# An antibody Fv on the strands and loops of a cupin domain

The surface covered by this antibody Fv was a patch of β-strands and adjoining loops on a cupin type-1 domain-containing protein from Verticillium. It mixed nonpolar side chains with charged groups and exposed backbone. All structures and binding effects described here were computed rather than measured, and they may be mistaken.

Target sequence: MEPAPTPPPSADAQHYPKHFPNMLKSYRPSDHDAFRRVLWTGLHSQLTTITVPEGGNMVEDIQSADQTITITTGSALAQVGSRNSPRQQALRAGDMLTVPAGAPCELVNTGPMPLGVLLVTSW

Starting design: VH: QVQLVQSGAEVKKPGSSVKVSCKASGGSFSRSVIHWVRQAPGQGLEWMGGIYVIYGTPDYNQRFKGRVTITADESTSTAYMELSSLRSEDTAVYYCARGGGFGGPSYGLEYWGQGTLVTVSS VL: DIVMTQTPLSLSVTPGQPASISCRSSQSLTENDDASLLHWYLQKPGQSPQLLIYFASRRASGVPDRFSGSGSGTDFTLKISRVEAEDVGVYYCMQKFFLLRTFGQGTKLEIK

The predicted pose of the binder on its target:
Amino acid sequence: MEPAPTPPPSADAQHYPKHFPNMLKSYRPSDHDAFRRVLWTGLHSQLTTITVPEGGNMVEDIQSADQTITITTGSALAQVGSRNSPRQQALRAGDMLTVPAGAPCELVNTGPMPLGVLLVTSW
Amino acid sequence: QVQLVQSGAEVKKPGSSVKVSCKASGGSFSRSVIHWVRQAPGQGLEWMGGIYVIYGTPDYNQRFKGRVTITADESTSTAYMELSSLRSEDTAVYYCARGGGFGGPSYGLEYWGQGTLVTVSS
Amino acid sequence: DIVMTQTPLSLSVTPGQPASISCRSSQSLTENDDASLLHWYLQKPGQSPQLLIYFASRRASGVPDRFSGSGSGTDFTLKISRVEAEDVGVYYCMQKFFLLRTFGQGTKLEIK
């Protein structure tokens, strides 16, 4: 018996390569709800899409993982640092921000449209 | 829409503690940020602290650190602020206010409770 | 710590006339003047505060267009083009940093 006769893996089988074609066009944030969806989980990383409504925020309390944040649509203001060394960074679609494990970061949707975020956490 | 309803007025003796509740309705409580702001008679607004509900992670104004405890109960959509070792200068109206979540500008503290008068007298 | 300073602390205005309130932050959080997490509130007598302006210049839902906000960096202004009787109360600016909320001292607006 060749390996080909086995049935395809179920929808829960996350051990195969997974292709996400044209993510910037194929993913559409919900207009009505804040939205967080884990798209893929590997041994050392996780891919998540996040939609932040106007005036909303995104904060991830991830102490043991690095974060790679990509803005797919809209604009955001990232709050970083601490009370003793406060800092903000404006982000637009196409911009990327890296956040080391344990560093605080909060994104604020400063635009008039839903903010689209692609988040990779790595451990 | 979003509403915040606080517990009723309280009269307390110095040295005791008070716990004020703030029940939220409308929107997603778990994705919200709840703040506590007080106002002494004739005075301005003073931020006491806040909590990221989803993580249960509070932060406090240093002037109150050690006396203020802020918590949230997702099952009842209720936030709490407890102030201990009460003094007469803690007499104030205590507000909860909501930032974060669905349906509007979350960073401006768009939704406020009605306020809870706490009177500290001997 | 960041300190927010409002001027004036009290303002008496004839109905129909303009009013202007300034708010100054002790430091800017932005490397440039892109966006500001500065907000304005009105507390009418006997009421909870209500949001007027968020992100320095955007009116909250239901706020009349006679209210406008401007400014960036450390200097912000709230303007009322024509003051009406219902505008009486105390105006506060507030700046956000993570959970931290820093209020100005307030500006009391009265009708003369």

Binder residues carry the prefix VH or VL, and residues without a prefix belong to the target. Numbering is sequential along each chain and follows no antibody scheme.

In the starting model, the VH loops lay along G55 to D61 and reached A34, R83 and E106. The VL loops covered the region from L77 to A90 and the stretch from P104 to T110. Each variant was made from, and compared with, the best design so far, called the reference.

## Trial 1: VL K96→R

The substitution VL K96→R left predicted binding essentially unchanged, and the starting design remained the reference. In CDR-L3, the lysine had formed a salt bridge with E106 and hydrogen bonds with Q79. Arginine kept only the salt bridge. Elsewhere, the VH G100 backbone gained a hydrogen bond to N57, while VH Y52 lost its bond to E106. Either positive side chain seemed an adequate partner for the glutamate.

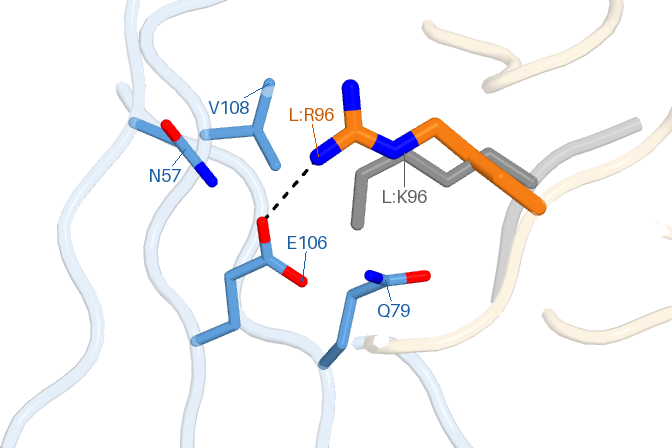
VL K96→R near N57, Q79, E106 and V108, with the old side chain in gray, the new one in orange and target residues in blue. The close-ups each come from a single predicted structure, whose polar contacts are dashed; only those that persist from model to model count as bonds in the text.

## Trial 2: VL F97→L

With VL F97→L, predicted binding was greatly reduced, and the variant was set aside. This CDR-L3 phenylalanine had rested against Q79, S82, R83 and P86. The leucine variant could not be placed reliably on the target. Because leucine is also hydrophobic, the result suggested that the size or flat face of the ring mattered.

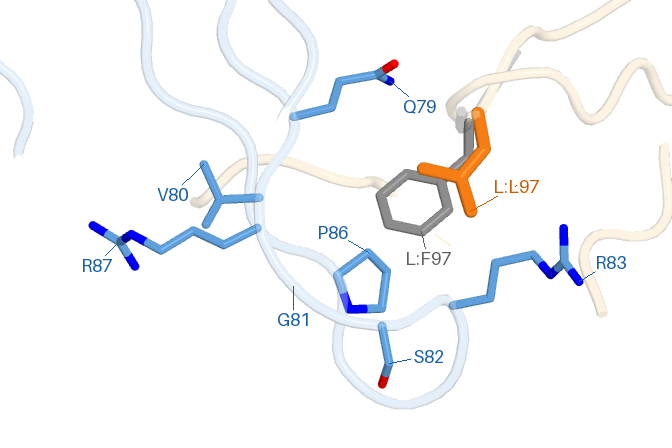
VL F97→L with target residues including Q79, S82, R83 and P86.

## Trial 3: VH S30→R

VH S30→R came out ahead in the prediction and became the reference. Neither serine nor arginine at this CDR-H1 position made a lasting contact with the target, so the contacts did not explain the gain.

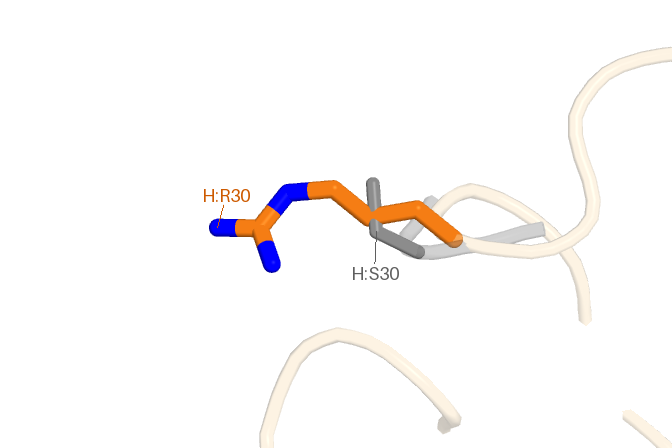
VH S30→R, with no target residue near enough to be drawn.

## Trial 4: VL F55→N

VL F55→N reduced predicted binding and was not kept. The CDR-L2 ring had covered V108 and T110, whereas asparagine only grazed T110. VL F97 gained contact with V80, but the salt bridge from VL E31 to R87 disappeared. A small polar amide was probably a poor match for the methyl groups of valine and threonine.

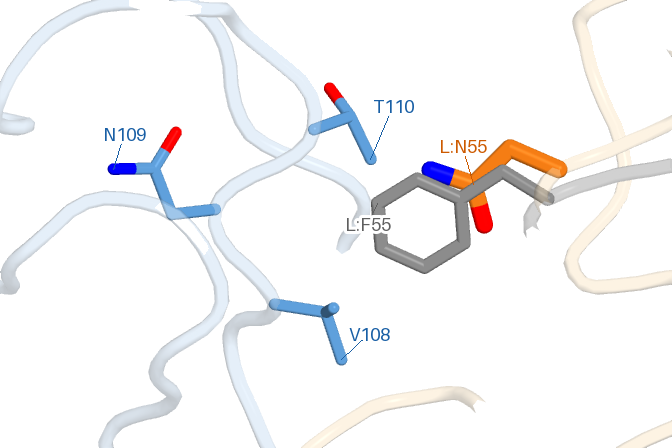
VL F55→N beside V108, N109 and T110.

## Trial 5: VL F98→G

The VL F98→G variant fell far behind in the prediction and was dropped. From CDR-L3, phenylalanine had lain across Q79, V80 and P104 to E106. Glycine preserved the backbone hydrogen bond to Q79 but none of that packing. VL A35 now met T110, and VL E31 lost its salt bridge to R87. The likeliest cost was the surface that the ring had buried.

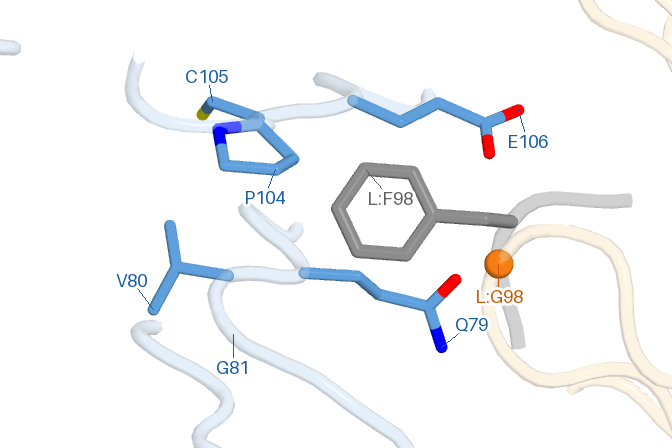
VL F98→G with Q79 to G81 and P104 to E106.

## Trial 6: VH Y55→N

Predicted binding was about the same after VH Y55→N, so the reference stood. The CDR-H2 tyrosine had lain along V59, E60 and D61 and hydrogen-bonded to the V59 backbone. Asparagine scarcely reached D61. New contacts of VL A35 with T110 and VL F97 with R83 may have compensated. The salt bridge from VL E31 to R87 was lost again, this time without a net penalty.

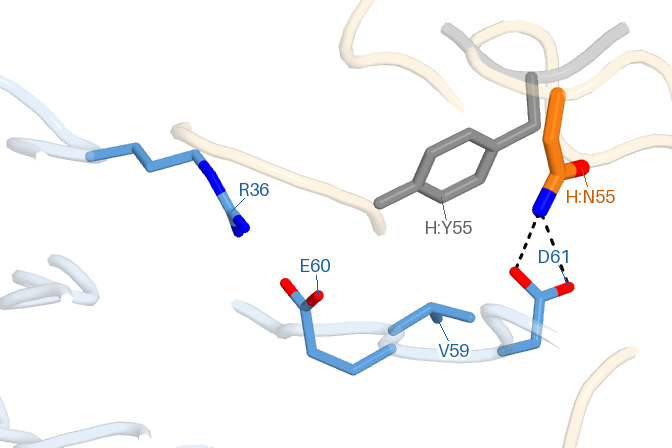
VH Y55→N near R36, V59, E60 and D61.

## Trial 7: VH R31→N

VH R31→N came out level in the prediction and was not carried forward. The CDR-H1 arginine had only brushed F35, and asparagine found no persistent partner. VH S106 also lost contact with N57. In this pose, the arginine apparently contributed little.

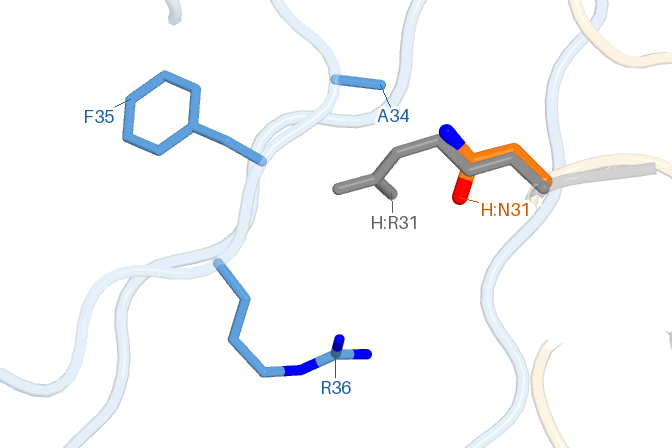
VH R31→N near A34, F35 and R36.

## Trial 8: VL E31→V

VL E31→V improved predicted binding and joined VH S30→R in the reference. The CDR-L1 glutamate had paired with R87. Valine instead settled against L77, a natural nonpolar partner, and the binder shifted on the target.

In the new pose, VH R30 formed a salt bridge with D61, and VH R31 lay against R36 despite their like charges. VH Y55 lost its hydrogen bond to V59 and its contact with D61, and VL Q27 left P86. The gain could have come from the hydrophobic contact, the wider rearrangement or both.

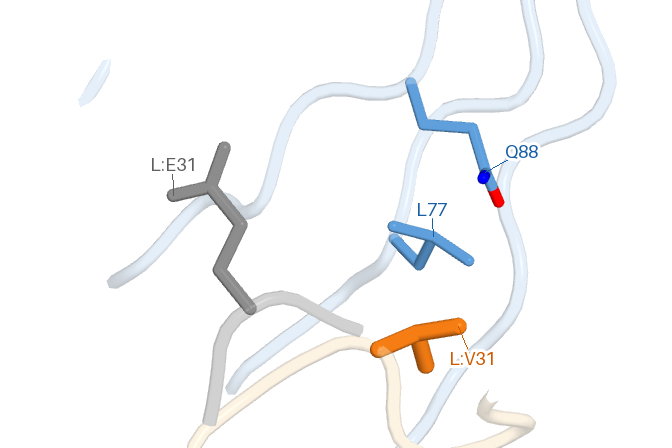
VL E31→V near L77 and Q88, with the old binder superimposed on the new pose.

## Trial 9: VL A60→L

VL A60→L made no appreciable difference to predicted binding and was not retained. Neither side chain at this CDR-L2 position engaged the target steadily, so the added bulk presumably had no target surface to cover.

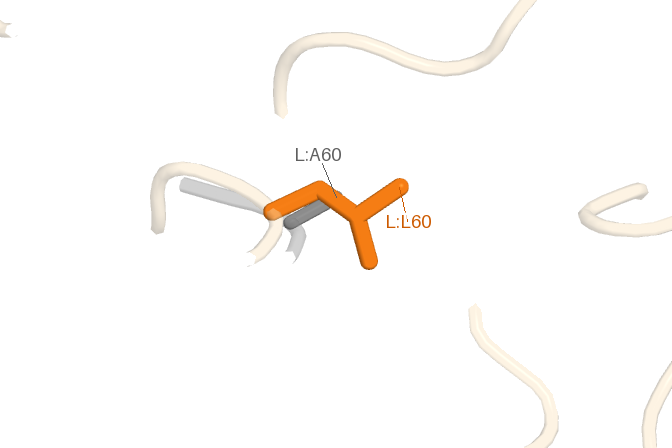
VL A60→L, with no target residue within drawing distance.

## Trial 10: VH R31→S + VL L37→F

Together, VH R31→S + VL L37→F sharply reduced predicted binding, and neither was kept. In the reference, VH R31 had touched R36 and formed a salt bridge with E60, whereas serine merely skimmed V59. In CDR-L1, the light contact of VL L37 with L77 and Q79 gave way to a ring pressed against L77, V108 and T110.

VH Y107 and VL L99 gained packing, but hydrogen bonds were lost from VH Y60 to R83, VH G101 to N57 and VL K96 to Q79. The missing charge pair or a disturbance by the larger ring could have been responsible, and the trial did not separate them.

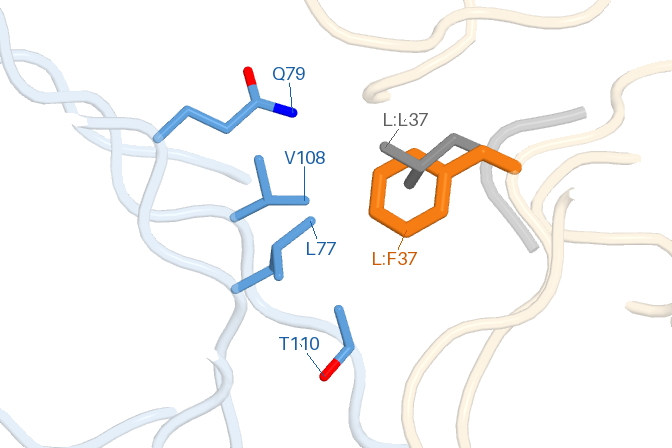
VL L37→F with L77, Q79, V108 and T110.

## Trial 11: VL K96→R

Applied to the current reference, VL K96→R left predicted binding unchanged and was not adopted. As in trial 1, arginine maintained the salt bridge to E106 and gave up hydrogen bonding to Q79. The shift in pose had apparently created no preference between the two cations.

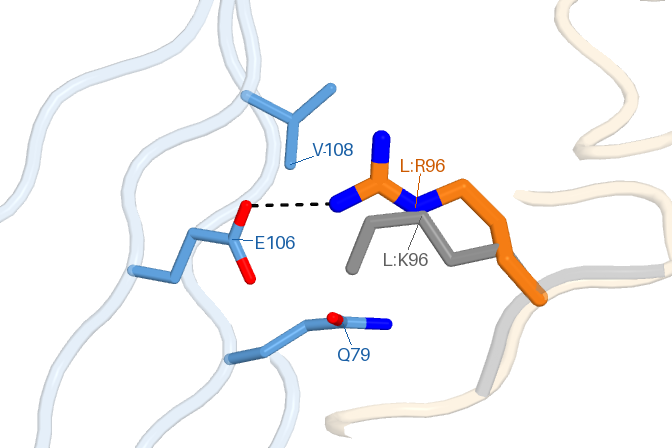
VL K96→R beside Q79, E106 and V108.

## Trial 12: VH F102→W

The prediction put VH F102→W about even with the reference, which stayed in place. The CDR-H3 phenylalanine had touched A34, F35 and I50. Tryptophan kept I50 and exchanged the others for M58. The site seemed to accommodate a larger ring without rewarding it.

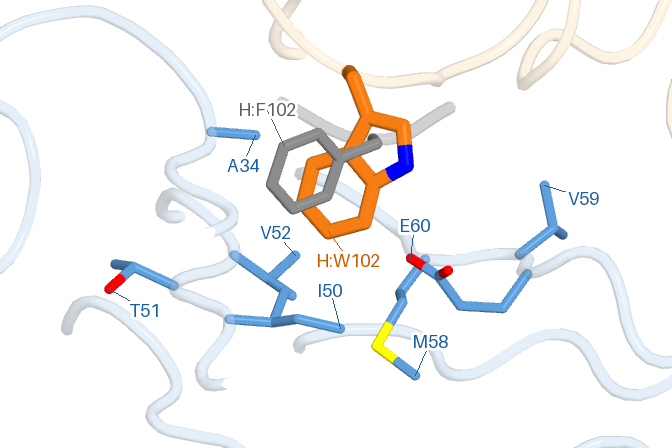
VH F102→W with target residues including A34, I50 and M58.

## Trial 13: VL K96→R + VL R101→L

The pair VL K96→R + VL R101→L came out ahead in the prediction, and both CDR-L3 substitutions entered the reference. VL R96 again held E106 without bonding to Q79, while VL position 101 had no stable target contact before or after. VH Y107 gained a hydrogen bond to Q79, VH R31 bonded to the V59 backbone, and VL F55 withdrew from V108.

Since VL K96→R alone had been neutral on the same reference, the gain pointed to VL R101→L, by itself or in combination. Removing a positive charge may have helped neighbouring loops settle, but no direct contact explained it.

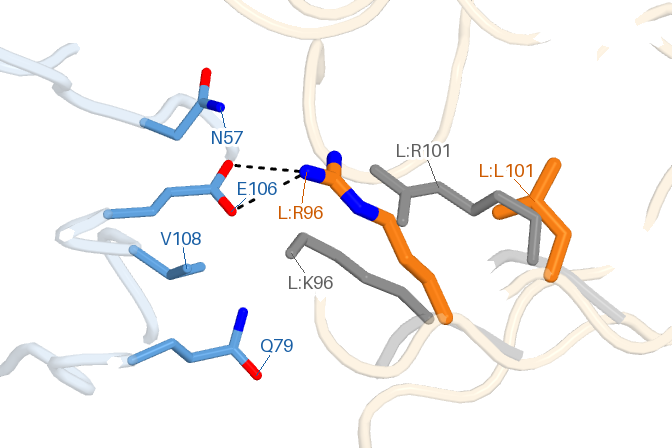
VL K96→R + VL R101→L with N57, Q79, E106 and V108.

## Trial 14: VL N32→Y + VL F97→M

VL N32→Y + VL F97→M came out far behind in the prediction and was discarded. The CDR-L1 asparagine had hydrogen-bonded to T110 and the A76 backbone, whereas tyrosine leaned on A90. Methionine lost the ring's packing against R83 and P86 and made only glancing contact with Q79 and Q88. The adjacent VL F98 also lost G81 and S82. The result fitted a need for a ring at VL position 97, although the lost hydrogen bonds could also have contributed.

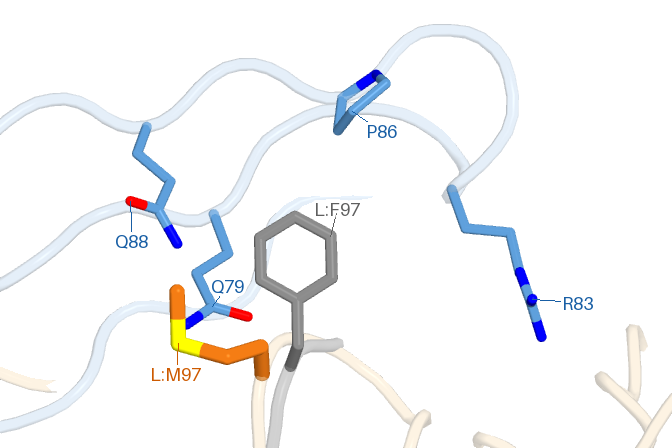
VL F97→M near Q79, R83, P86 and Q88.

## Trial 15: VL R58→H + VL F97→K

After VL R58→H + VL F97→K, predicted binding was much reduced, and the reference was retained. In CDR-L2, VL R58 had paired with E54 and hydrogen-bonded to the backbone of T110 and G111, while VL F97 had covered R83 and P86. No dependable arrangement emerged for the variant. Histidine is shorter than arginine and mostly neutral, and lysine lacks an aromatic face, so either change could have been costly.

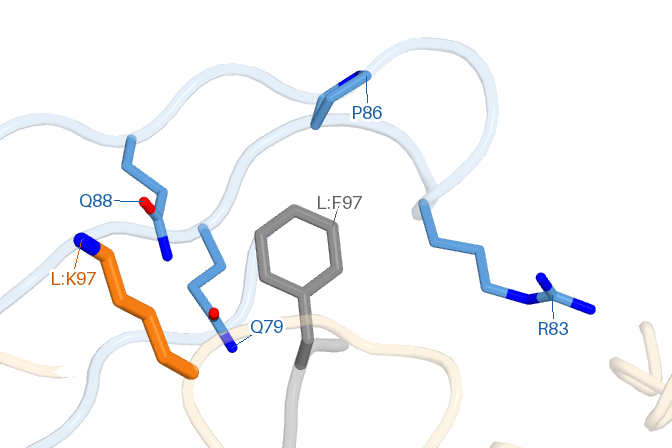
VL F97→K near Q79, R83, P86 and Q88, with the variant superimposed on the earlier design's pose.

## Trial 16: VH Y107→D

With VH Y107→D, predicted binding held roughly steady, and tyrosine stayed in the reference. This CDR-H3 residue had made a main-chain hydrogen bond with G55, bonded to Q79 and touched E106 and V108. Aspartate retained only V108. The loss may have been offset by VH S106, which gained a hydrogen bond to G55 and contact with G56, and by the return of VL F55 to V108.

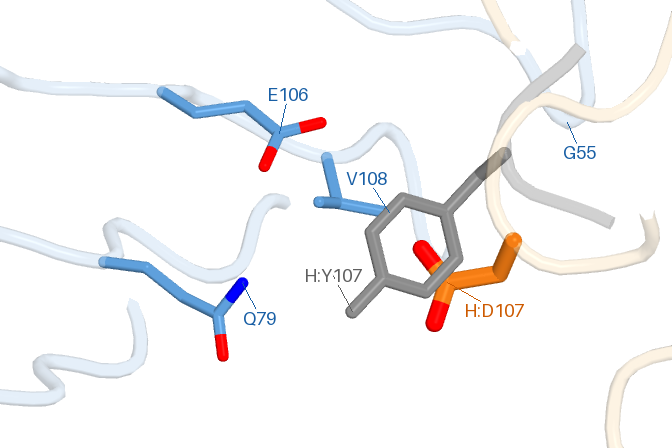
VH Y107→D with G55, Q79, E106 and V108.

## Trial 17: VH R31→N + VL R96→N

VH R31→N + VL R96→N greatly reduced predicted binding and was not kept. VH R31 had formed a salt bridge with E60, bonded to the V59 backbone and touched R36, while VL R96 had paired with E106. The variant's position on the target was too uncertain to assign contacts. Losing the charged partners of these glutamates was a plausible cause. VH R31→N had been neutral in trial 7, but that preceded the shift in pose, so the loss could not be assigned to VL R96→N alone.

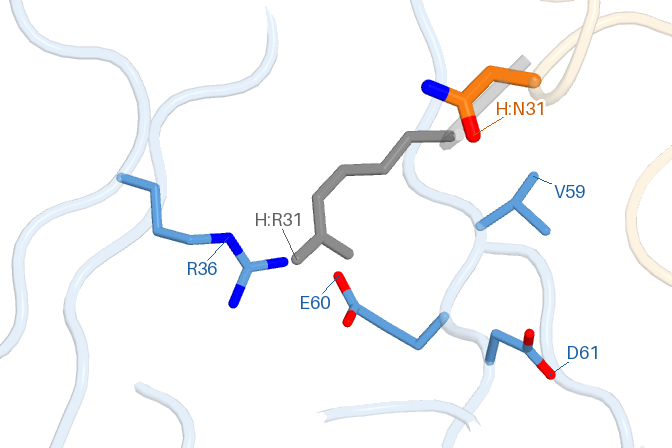
VH R31→N near R36, V59, E60 and D61.

## The best design and what the target favored

The design from trial 13 ranked highest, far ahead of the start in predicted binding, and its interface was modelled with confidence. It carried VH S30→R + VL E31→V + VL K96→R + VL R101→L.

Final design: VH: QVQLVQSGAEVKKPGSSVKVSCKASGGSFRRSVIHWVRQAPGQGLEWMGGIYVIYGTPDYNQRFKGRVTITADESTSTAYMELSSLRSEDTAVYYCARGGGFGGPSYGLEYWGQGTLVTVSS VL: DIVMTQTPLSLSVTPGQPASISCRSSQSLTVNDDASLLHWYLQKPGQSPQLLIYFASRRASGVPDRFSGSGSGTDFTLKISRVEAEDVGVYYCMQRFFLLLTFGQGTKLEIK

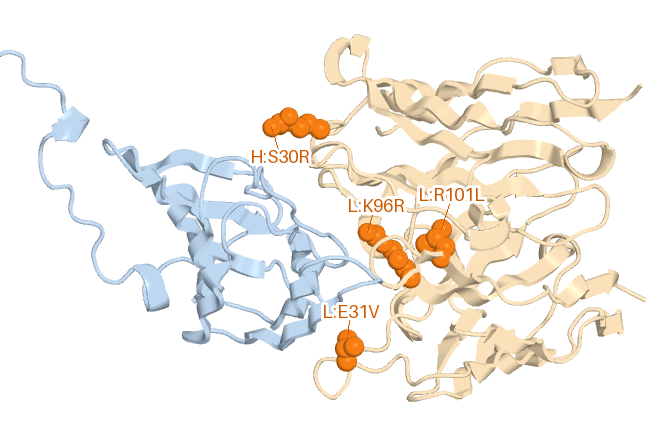
The whole final complex, with the target in pale blue, the binder in pale orange and side chains that differ from the start as orange spheres.

The predictions most clearly favored aromatic rings at VL F97 and VL F98, which in the final model covered the region from Q79 to Q88. They also preferred valine to glutamate at VL position 31, beside L77, and phenylalanine to asparagine at VL position 55, as tested before the pose shifted.

Around these contacts, the favored design matched the target's acidic residues with positive charges: VH R30 with D61, VH R31 with E60, VL R58 with E54 and VL R96 with E106. Lysine and arginine ranked alike at VL position 96, and the predicted gain came when arginine was accompanied by VL L101. VH positions 55, 102 and 107 and VL position 60 tolerated the substitutions tried, without benefit.

Above all, the predictions argued against replacing the CDR-L3 rings with nonaromatic side chains. Less certainly, because the evidence came from paired substitutions, they also disfavored removing the arginines that faced the target's glutamates or adding bulky rings at VL positions 32 and 37.